Mutating a nanobody against the translation repressor RelE

The target was the bacterial translation repressor RelE, with this sequence: MSYTVVLTNPAKKQIRKLPRSVQEQIIFMLEGLSEDPRPYHSTKLVGHQTAWRIKVGQYRVIYDIFDAELVVSVVRAAHRREVYR

The starting nanobody, numbered sequentially along its chain, was: QVQLVESGGGSVQAGGSLRLSCAASGYTSSIRSYGWFRQAPGKEREGVAALLVLSGSTYYADSVKGRFTVSLDNAKNTVYLQMNSLKPEDTALYYCAADSILLKLSLKPEDYFYWGQGTQVTVSA

Structure prediction before any mutation:
């Protein structure tokens, strides 16, 4: 079962501004979500129905999982100090 | 950075075939998606074909489905568009596009960050 991984416009802009190596690490991780949207190192966000978080170095990627549609929607990618703003 | 250079355009009679090539150079390991687009005089740029690097999945505009085939030689960083059964309405400037964060098939020009200069295809009746 394969999920479509999409980035919201805010997430695209955030990722594009990151260092190239960080962009590659994030994109590699996101590609894996198509086959497994809940990998071992991901965390479900408390108080959210669909939101999950993965750590990539000093950065955090927030995404929603929509199982009925088989969609992973990446909503935020930011440095750990900024991601909860 | 990524650079894209199209080649293989030219003139052909209706019913003929052409194969376009798009050679990618620079930081090509970052590319996740490719697209082919075209623009005829007085018309908007339209998507023709899309390809995802990881899965090899492809998608085509209805106007070219069954006639055009997109493929990738990942070892050469070269994307091809095989155009068969060409019609005069296929006449356009053809562009190759690529993106490093686009993870779905898309025929929307705004989803692609890198663009080539284009190669002209002219199909005479």
């Amino acid at each position: 079962m394969s999920y479509t991984v999409v980035l919201t416009n805010p997430a695209k802009k955030q990722i594009r501004k990151l260092p190239r190596s960080v962009q590659e690490q994030i994109i590699f991780m996101l590609e894996g979500l198509s086959e497994d949207p809940r990998p071992y190192h991901s965390t479900k966000l408390v108080g959210h129905q669909t939101a999950w978080r993965i750590k990539v170095g000093q950065y955090r990627v927030i995404y929603d999982i929509f199982d009925a549609e088989l969609v992973v929607s990446v909503v935020r990618a930011a440095h750990r100090r900024e991601v909860y703003r | 950075q990524v650079q894209l250079v199209e080649s293989g355009g030219g003139s052909v009679q209706a019913g003929g075939s052409l194969r376009l090539s798009c050679a990618a150079s620079g930081y090509t390991s970052s590319i996740r998606s490719y697209g082919w687009f075209r623009q005829a005089p007085g018309k908007e740029r339209e998507g023709v074909a899309a390809l995802l690097v990881l899965s090899g999945s492809t998608y085509y505009a209805d106007s070219v489905k069954g006639r055009f085939t997109v493929s990738l030689d990942n070892a050469k960083n070269t994307v091809y568009l095989q155009m068969n059964s060409l019609k005069p309405e296929d006449t356009a400037l053809y562009y190759c596009a690529a993106d490093s964060i686009l993870l779905k098939l898309s025929l929307k020009p705004e989803d692609y960050f890198y663009w080539g200069q284009g190669t002209q295809v002219t199909v005479s009746a």

All structures and binding outcomes described here were computed, and none was measured in an assay.

Round 1 tried Y27M in the nanobody's CDR1, and predicted affinity decreased. The tyrosine had rested against the target's R20 and E24 and hydrogen-bonded to E24. Methionine cannot make that bond, but the mutant could not be placed reliably on RelE, so the cause stayed uncertain. The starting design was kept.

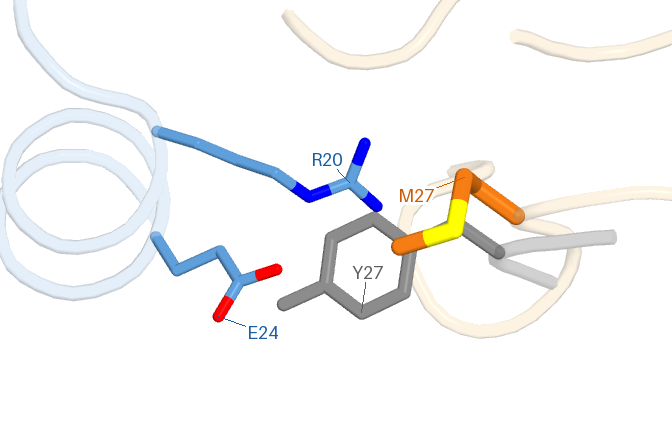
Y27M near the target's R20 and E24, with the old side chain gray, the new one orange and target residues blue. Each close-up shows one of several predicted models, with close polar atoms joined by dashes; some don't hold up in repeat predictions, and the text doesn't count them.

In round 2, I101S in CDR3 lowered computed binding. The isoleucine had nestled among RelE's L7, K12, R16 and I27, and no dependable binding mode emerged with serine. A small polar side chain probably could not cover those hydrophobic residues and the aliphatic stems of the lysine and arginine. I101 stayed.

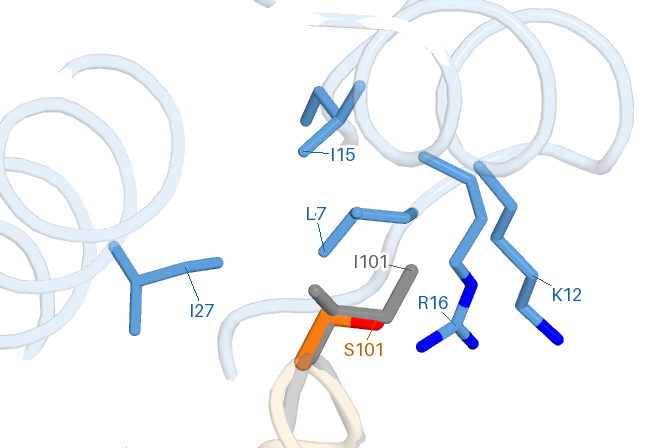
I101S laid onto the earlier design's pose, with the target's L7, K12, I15, R16 and I27.

Round 3 made R32D in CDR1, which came out behind in the prediction. The arginine had lain against the target's I27 and E31 and formed a salt bridge with E31. The mutant's placement was uncertain, but a carboxylate facing that glutamate would presumably turn attraction into repulsion. R32 was retained.

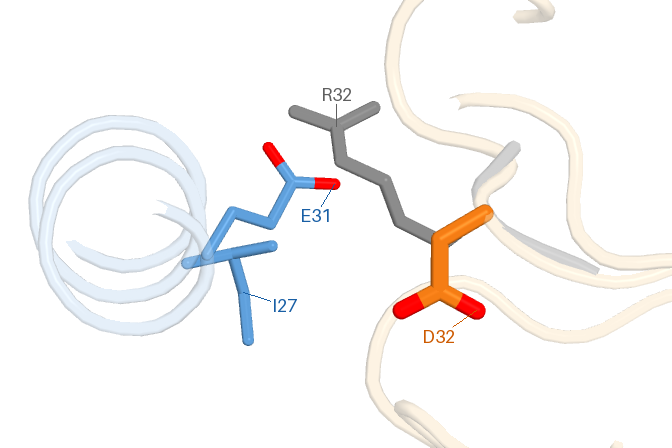
R32D laid onto the earlier design's pose, beside the target's I27 and E31.

Round 4 combined S30N+S100N, in CDR1 and CDR3, and underperformed in silico. Both serines had been marginal contacts, S30 brushing the target's E24 and S100 its R16 and I27. With no trustworthy complex and both positions changed, neither asparagine could be singled out, and both were dropped.

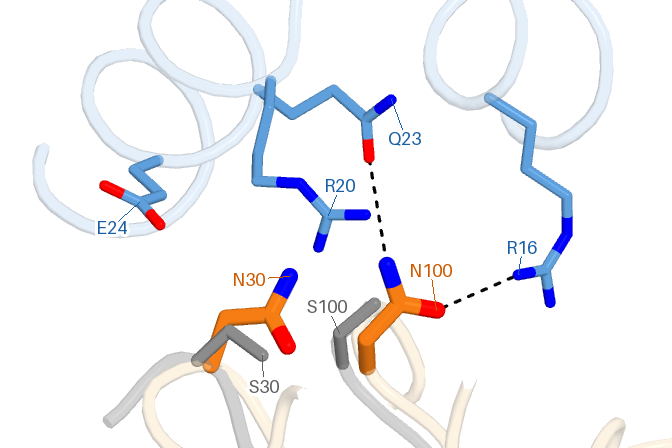
S30N+S100N with the target's R16, R20, Q23 and E24.

With R32G+F113Y in round 5, predicted affinity was lower. Glycine removed the side chain that had paired with RelE's E31, while tyrosine added a hydroxyl to the CDR3 ring that had leaned on RelE's R16. The complex was poorly defined. Losing the arginine was a plausible cause, though the mutations were not separated, and neither was kept.

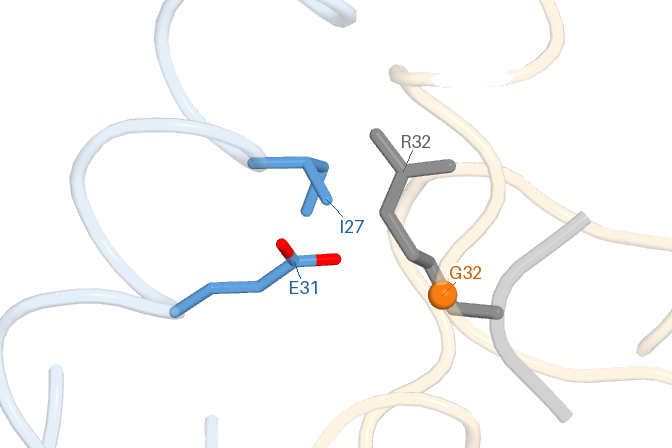
R32G, from R32G+F113Y, beside the target's I27 and E31.

Round 6 introduced L54R in CDR2, and computed binding went up. Leucine had offered only nonpolar contact to the target's E31. Arginine preserved that contact and added salt bridges to E31 and E35, so a positive charge appeared to suit this acidic patch. This became the best design so far.

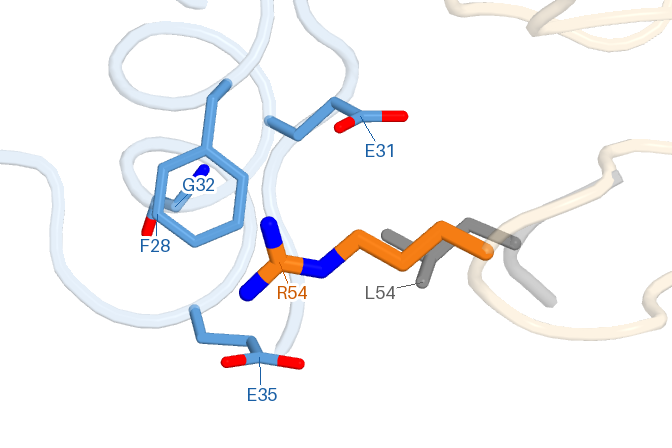
L54R with the target's F28, E31, G32 and E35.

In round 7, Y27G left predicted affinity essentially unchanged. The tyrosine's contact with RelE's R20 and its hydrogen bond to E24 both disappeared, and glycine made no lasting contact in their place. The ring therefore seemed dispensable, at least with R54 present, and its lost contacts were not a sufficient explanation for the methionine result. Y27 stayed.

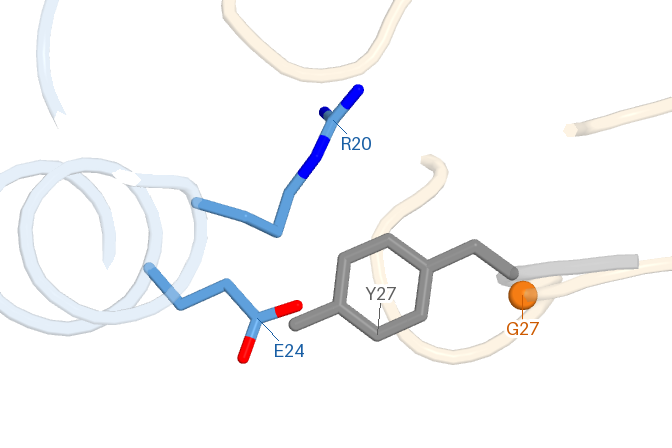
Y27G near the target's R20 and E24.

Round 8 paired S100L+I101D in CDR3, and predicted affinity decreased sharply. S100 had only skimmed the target, whereas I101 had filled the space among its L7, K12, R16 and I27. No reliable complex was obtained. Forcing a charge into that largely nonpolar spot was a likely cost, consistent with I101S, although the leucine may have contributed. The pair was discarded.

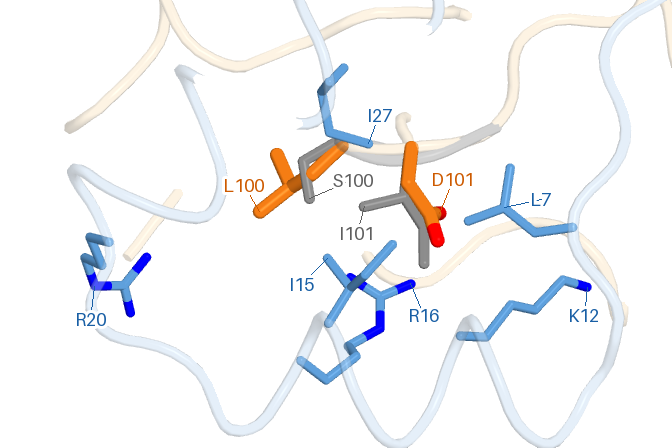
S100L+I101D laid onto the earlier design's pose, with the target's L7, K12, I15, R16, R20 and I27.

S30R, in round 9, came out far behind in the prediction. The CDR1 serine had just grazed RelE's E24, and an arginine might have been expected to pair with it. Instead the nanobody lost any well-defined placement. Perhaps the long side chain lacked room or was repelled by the target's R20, but the contacts did not settle this. S30 remained.

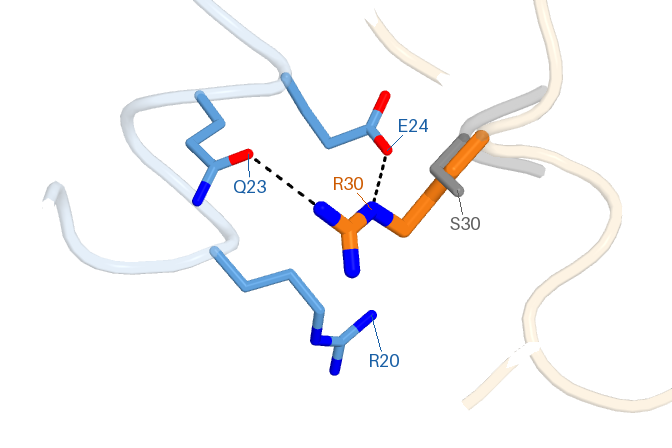
S30R near the target's R20, Q23 and E24.

Round 10 tested F113E in CDR3, and predicted affinity increased. Where phenylalanine had simply rested on the target's R16, glutamate formed salt bridges with R16 and R20, suggesting that this basic patch preferred an opposite charge to a ring. Elsewhere, the nanobody's I101 reached RelE's I15 and its Y114 hydrogen-bonded to R20, while its Y27 slipped off R20. E113 joined R54 in the best design so far.

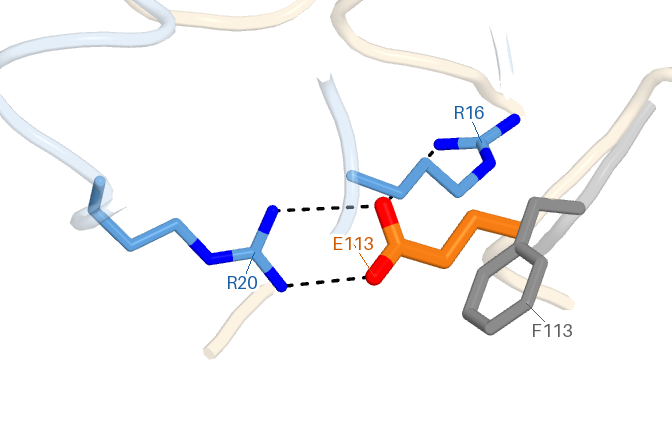
F113E with the target's R16 and R20.

In round 11, R32N made computed binding go down steeply. By then the arginine bridged to both E24 and E31 of RelE while lying against I27. The shorter, neutral asparagine lost the salt bridges and scarcely reached I27 and E31. New contacts from the nanobody's Y27, R54 and L103 did not compensate, and its K104 left the target's V6. Like the earlier replacements, this pointed to a need for length and positive charge, and R32 was kept.

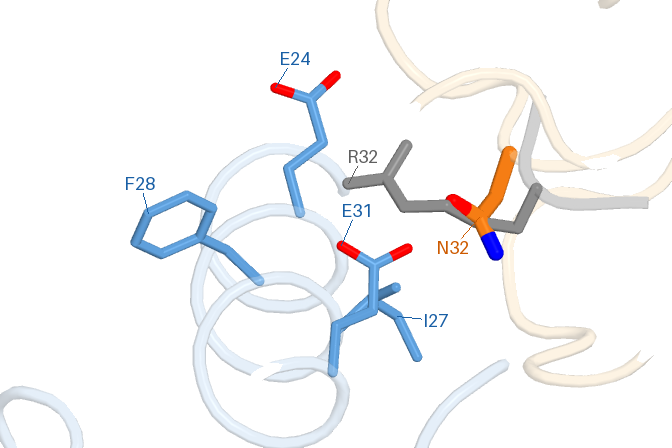
R32N with the target's E24, I27, F28 and E31.

Round 12 brought S29Y+K104S, which outperformed the best design so far in silico. In CDR1, S29 had made no persistent contact, but tyrosine spread across the target's R20, S21 and E24. In CDR3, the lysine had lain against the target's V6, whereas serine only brushed V5 and V6. The added aromatic surface was the more obvious explanation, though neither mutation was tested alone. Both were carried forward.

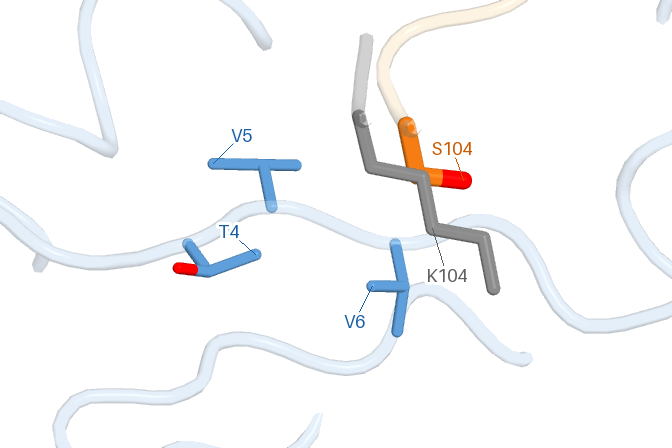
K104S, from S29Y+K104S, beside the target's T4, V5 and V6.

With R54K in round 13, predicted affinity held about level. The arginine had been in close contact with RelE's E31 and salt-bridged to it, while lysine made only glancing contact. That particular bridge thus seemed unnecessary, and a positive charge near the acidic patch may have been enough. R54 stayed.

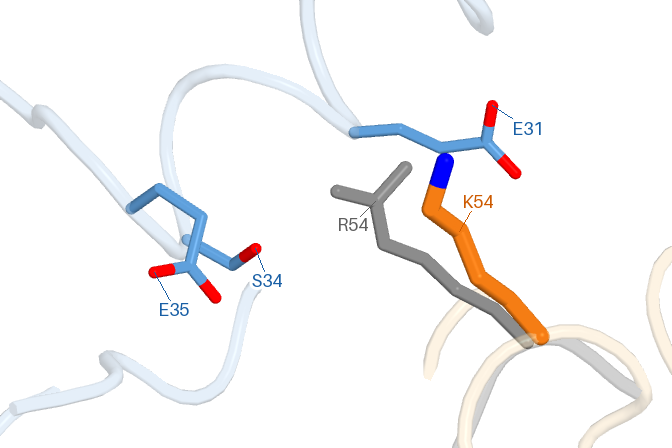
R54K near the target's E31, S34 and E35.

Round 14 tried R54L+S104Y, and predicted affinity was lower. The restored leucine lost the salt bridge and hardly met the target's E31, while the tyrosine made fuller contact with the target's V6 than serine had. Removing the charge at 54 fitted rounds 6 and 13 as an explanation, but the tyrosine's own effect was unknown. Neither was adopted.

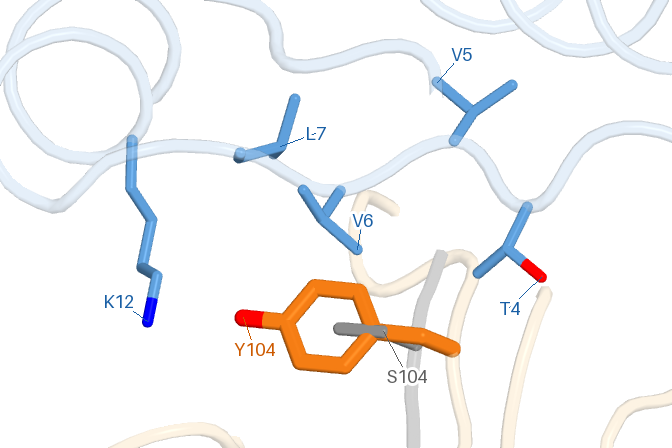
S104Y, from R54L+S104Y, with the target's T4, V5, V6, L7 and K12.

S30L+L103R, in round 15, underperformed badly in silico. S30 had been at the fringe of RelE's E24, whereas L103 in CDR3 had sat among its V5, I27, L30 and E31. The mutant had no credible placement. Arginine may have been too large and polar for that mostly hydrophobic site, but leucine at 30 could also have hurt, and both were dropped.

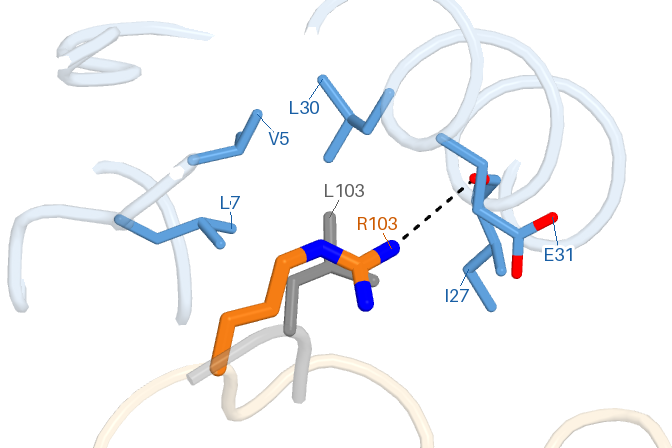
L103R, from S30L+L103R, with the target's V5, L7, I27, L30 and E31.

Round 16 made L103F alone, and computed binding went down markedly. Phenylalanine kept the leucine's contacts with the target's V5, I27, L30 and E31 and added L7, but the nanobody's R32 lost its salt bridge to the target's E24. The bulkier ring may have pushed the interface out of register, so that touching more residues brought no benefit. Leucine was retained.

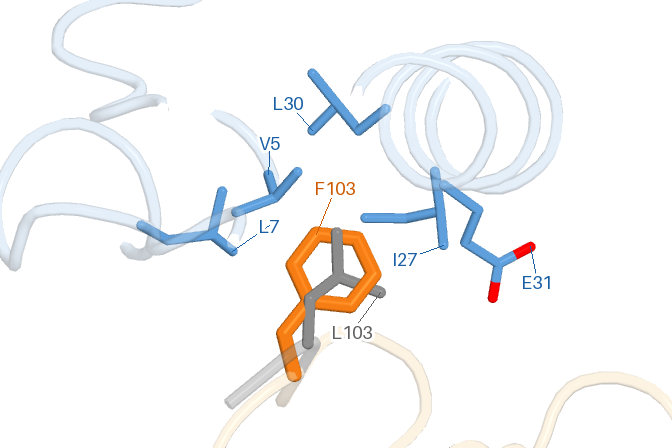
L103F with the target's V5, L7, I27, L30 and E31.

In round 17, L103I+Y114D, both in CDR3, came out ahead in the prediction. Isoleucine held on to RelE's V5 and E31 but gave up I27 and L30. Aspartate lost the tyrosine's hydrogen bond to R20 and found no stable partner. Meanwhile the nanobody's S100 hydrogen-bonded to R20, and its I101 reached the target's Q23. The loop may have settled more favorably, or the extra negative charge may have suited the basic patch. Neither mutation could be credited alone, and both entered the best design so far.

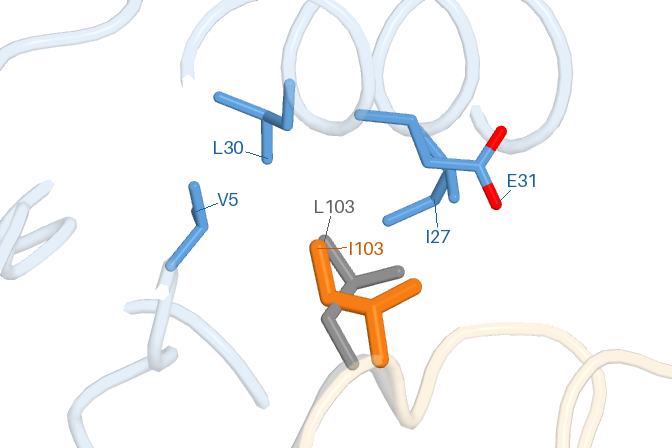
L103I, from L103I+Y114D, with the target's V5, I27, L30 and E31.

Round 18 tested S30N by itself, and computed binding barely moved. Asparagine replaced the serine's light touch on the target's E24 with hydrogen bonds, including one through the backbone. These may only have replaced bonds to water. The result cast suspicion on S100N in round 4, although the background had since changed. S30 stayed.

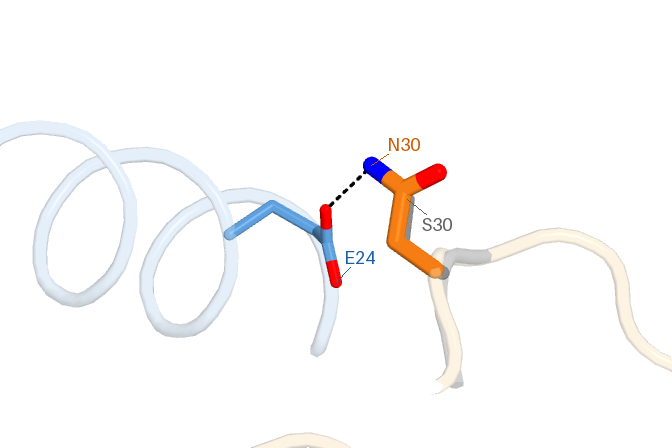
S30N beside the target's E24.

Round 19 tried S57I in CDR2, and predicted affinity was about the same. Neither serine nor isoleucine made sustained contact with RelE, so the position apparently lay outside the interface. The mutation was not kept.

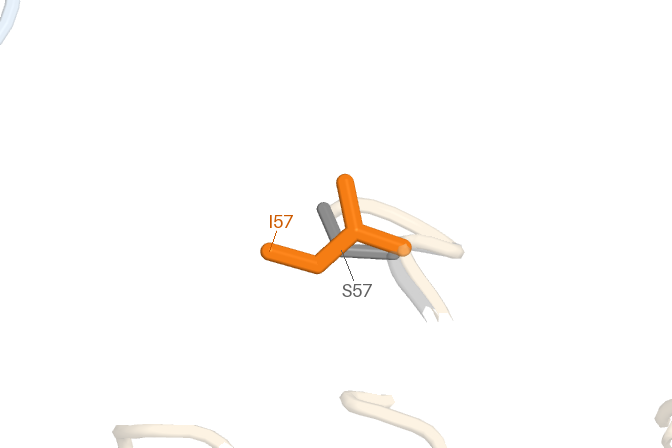
S57I, with no target residue close enough to be drawn.

The best design overall came from round 17 and carried S29Y+L54R+L103I+K104S+F113E+Y114D. Its predicted affinity was far higher than that of the start, and its interface was modelled with confidence. Its sequence was: QVQLVESGGGSVQAGGSLRLSCAASGYTYSIRSYGWFRQAPGKEREGVAALLVRSGSTYYADSVKGRFTVSLDNAKNTVYLQMNSLKPEDTALYYCAADSILISLSLKPEDYEDWGQGTQVTVSA

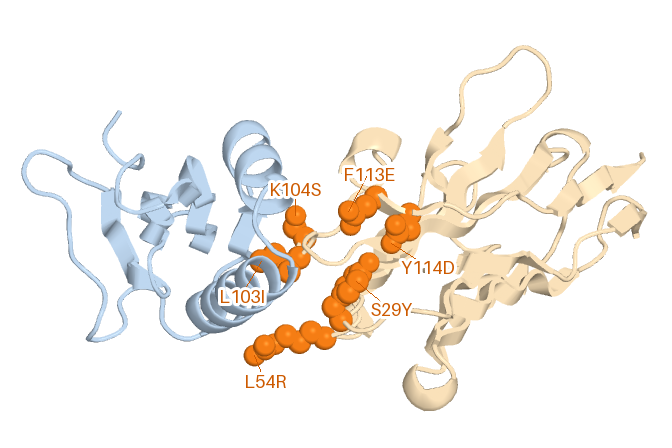
The whole final complex, with RelE pale blue, the nanobody pale orange and side chains that differ from the start as orange spheres.

Taken together, the predictions favored a binder with a hydrophobic center and complementary charges on either side. At the center, the nanobody's I101 sat among RelE's L7, K12, I15, R16, Q23 and I27, and a compact aliphatic residue at 103 covered V5 and E31. On the acidic side, R32 paired with the target's E24 and E31, supported by arginine or lysine at 54. On the basic side, the nanobody's carboxylates answered the target's charges: D99 with R16, D111 with K12, and E113 with R16 and R20. D99 and D111 were never mutated, so their importance rested on contacts alone. At the rim, the nanobody's Y29 covered R20 and E24, and its S100 hydrogen-bonded to R20.

The predictions disfavored polar or charged residues at 101, bulky ones at 103, arginine at 30 and every tested replacement of R32. Leucine at 30 and larger residues at 100 appeared only in pairs that fell behind, so they remained suspect. Glycine at 27, asparagine at 30 and isoleucine at 57 made little computed difference. What the models favored for RelE was a snug nonpolar fit and matching charge, more than additional contacts for their own sake.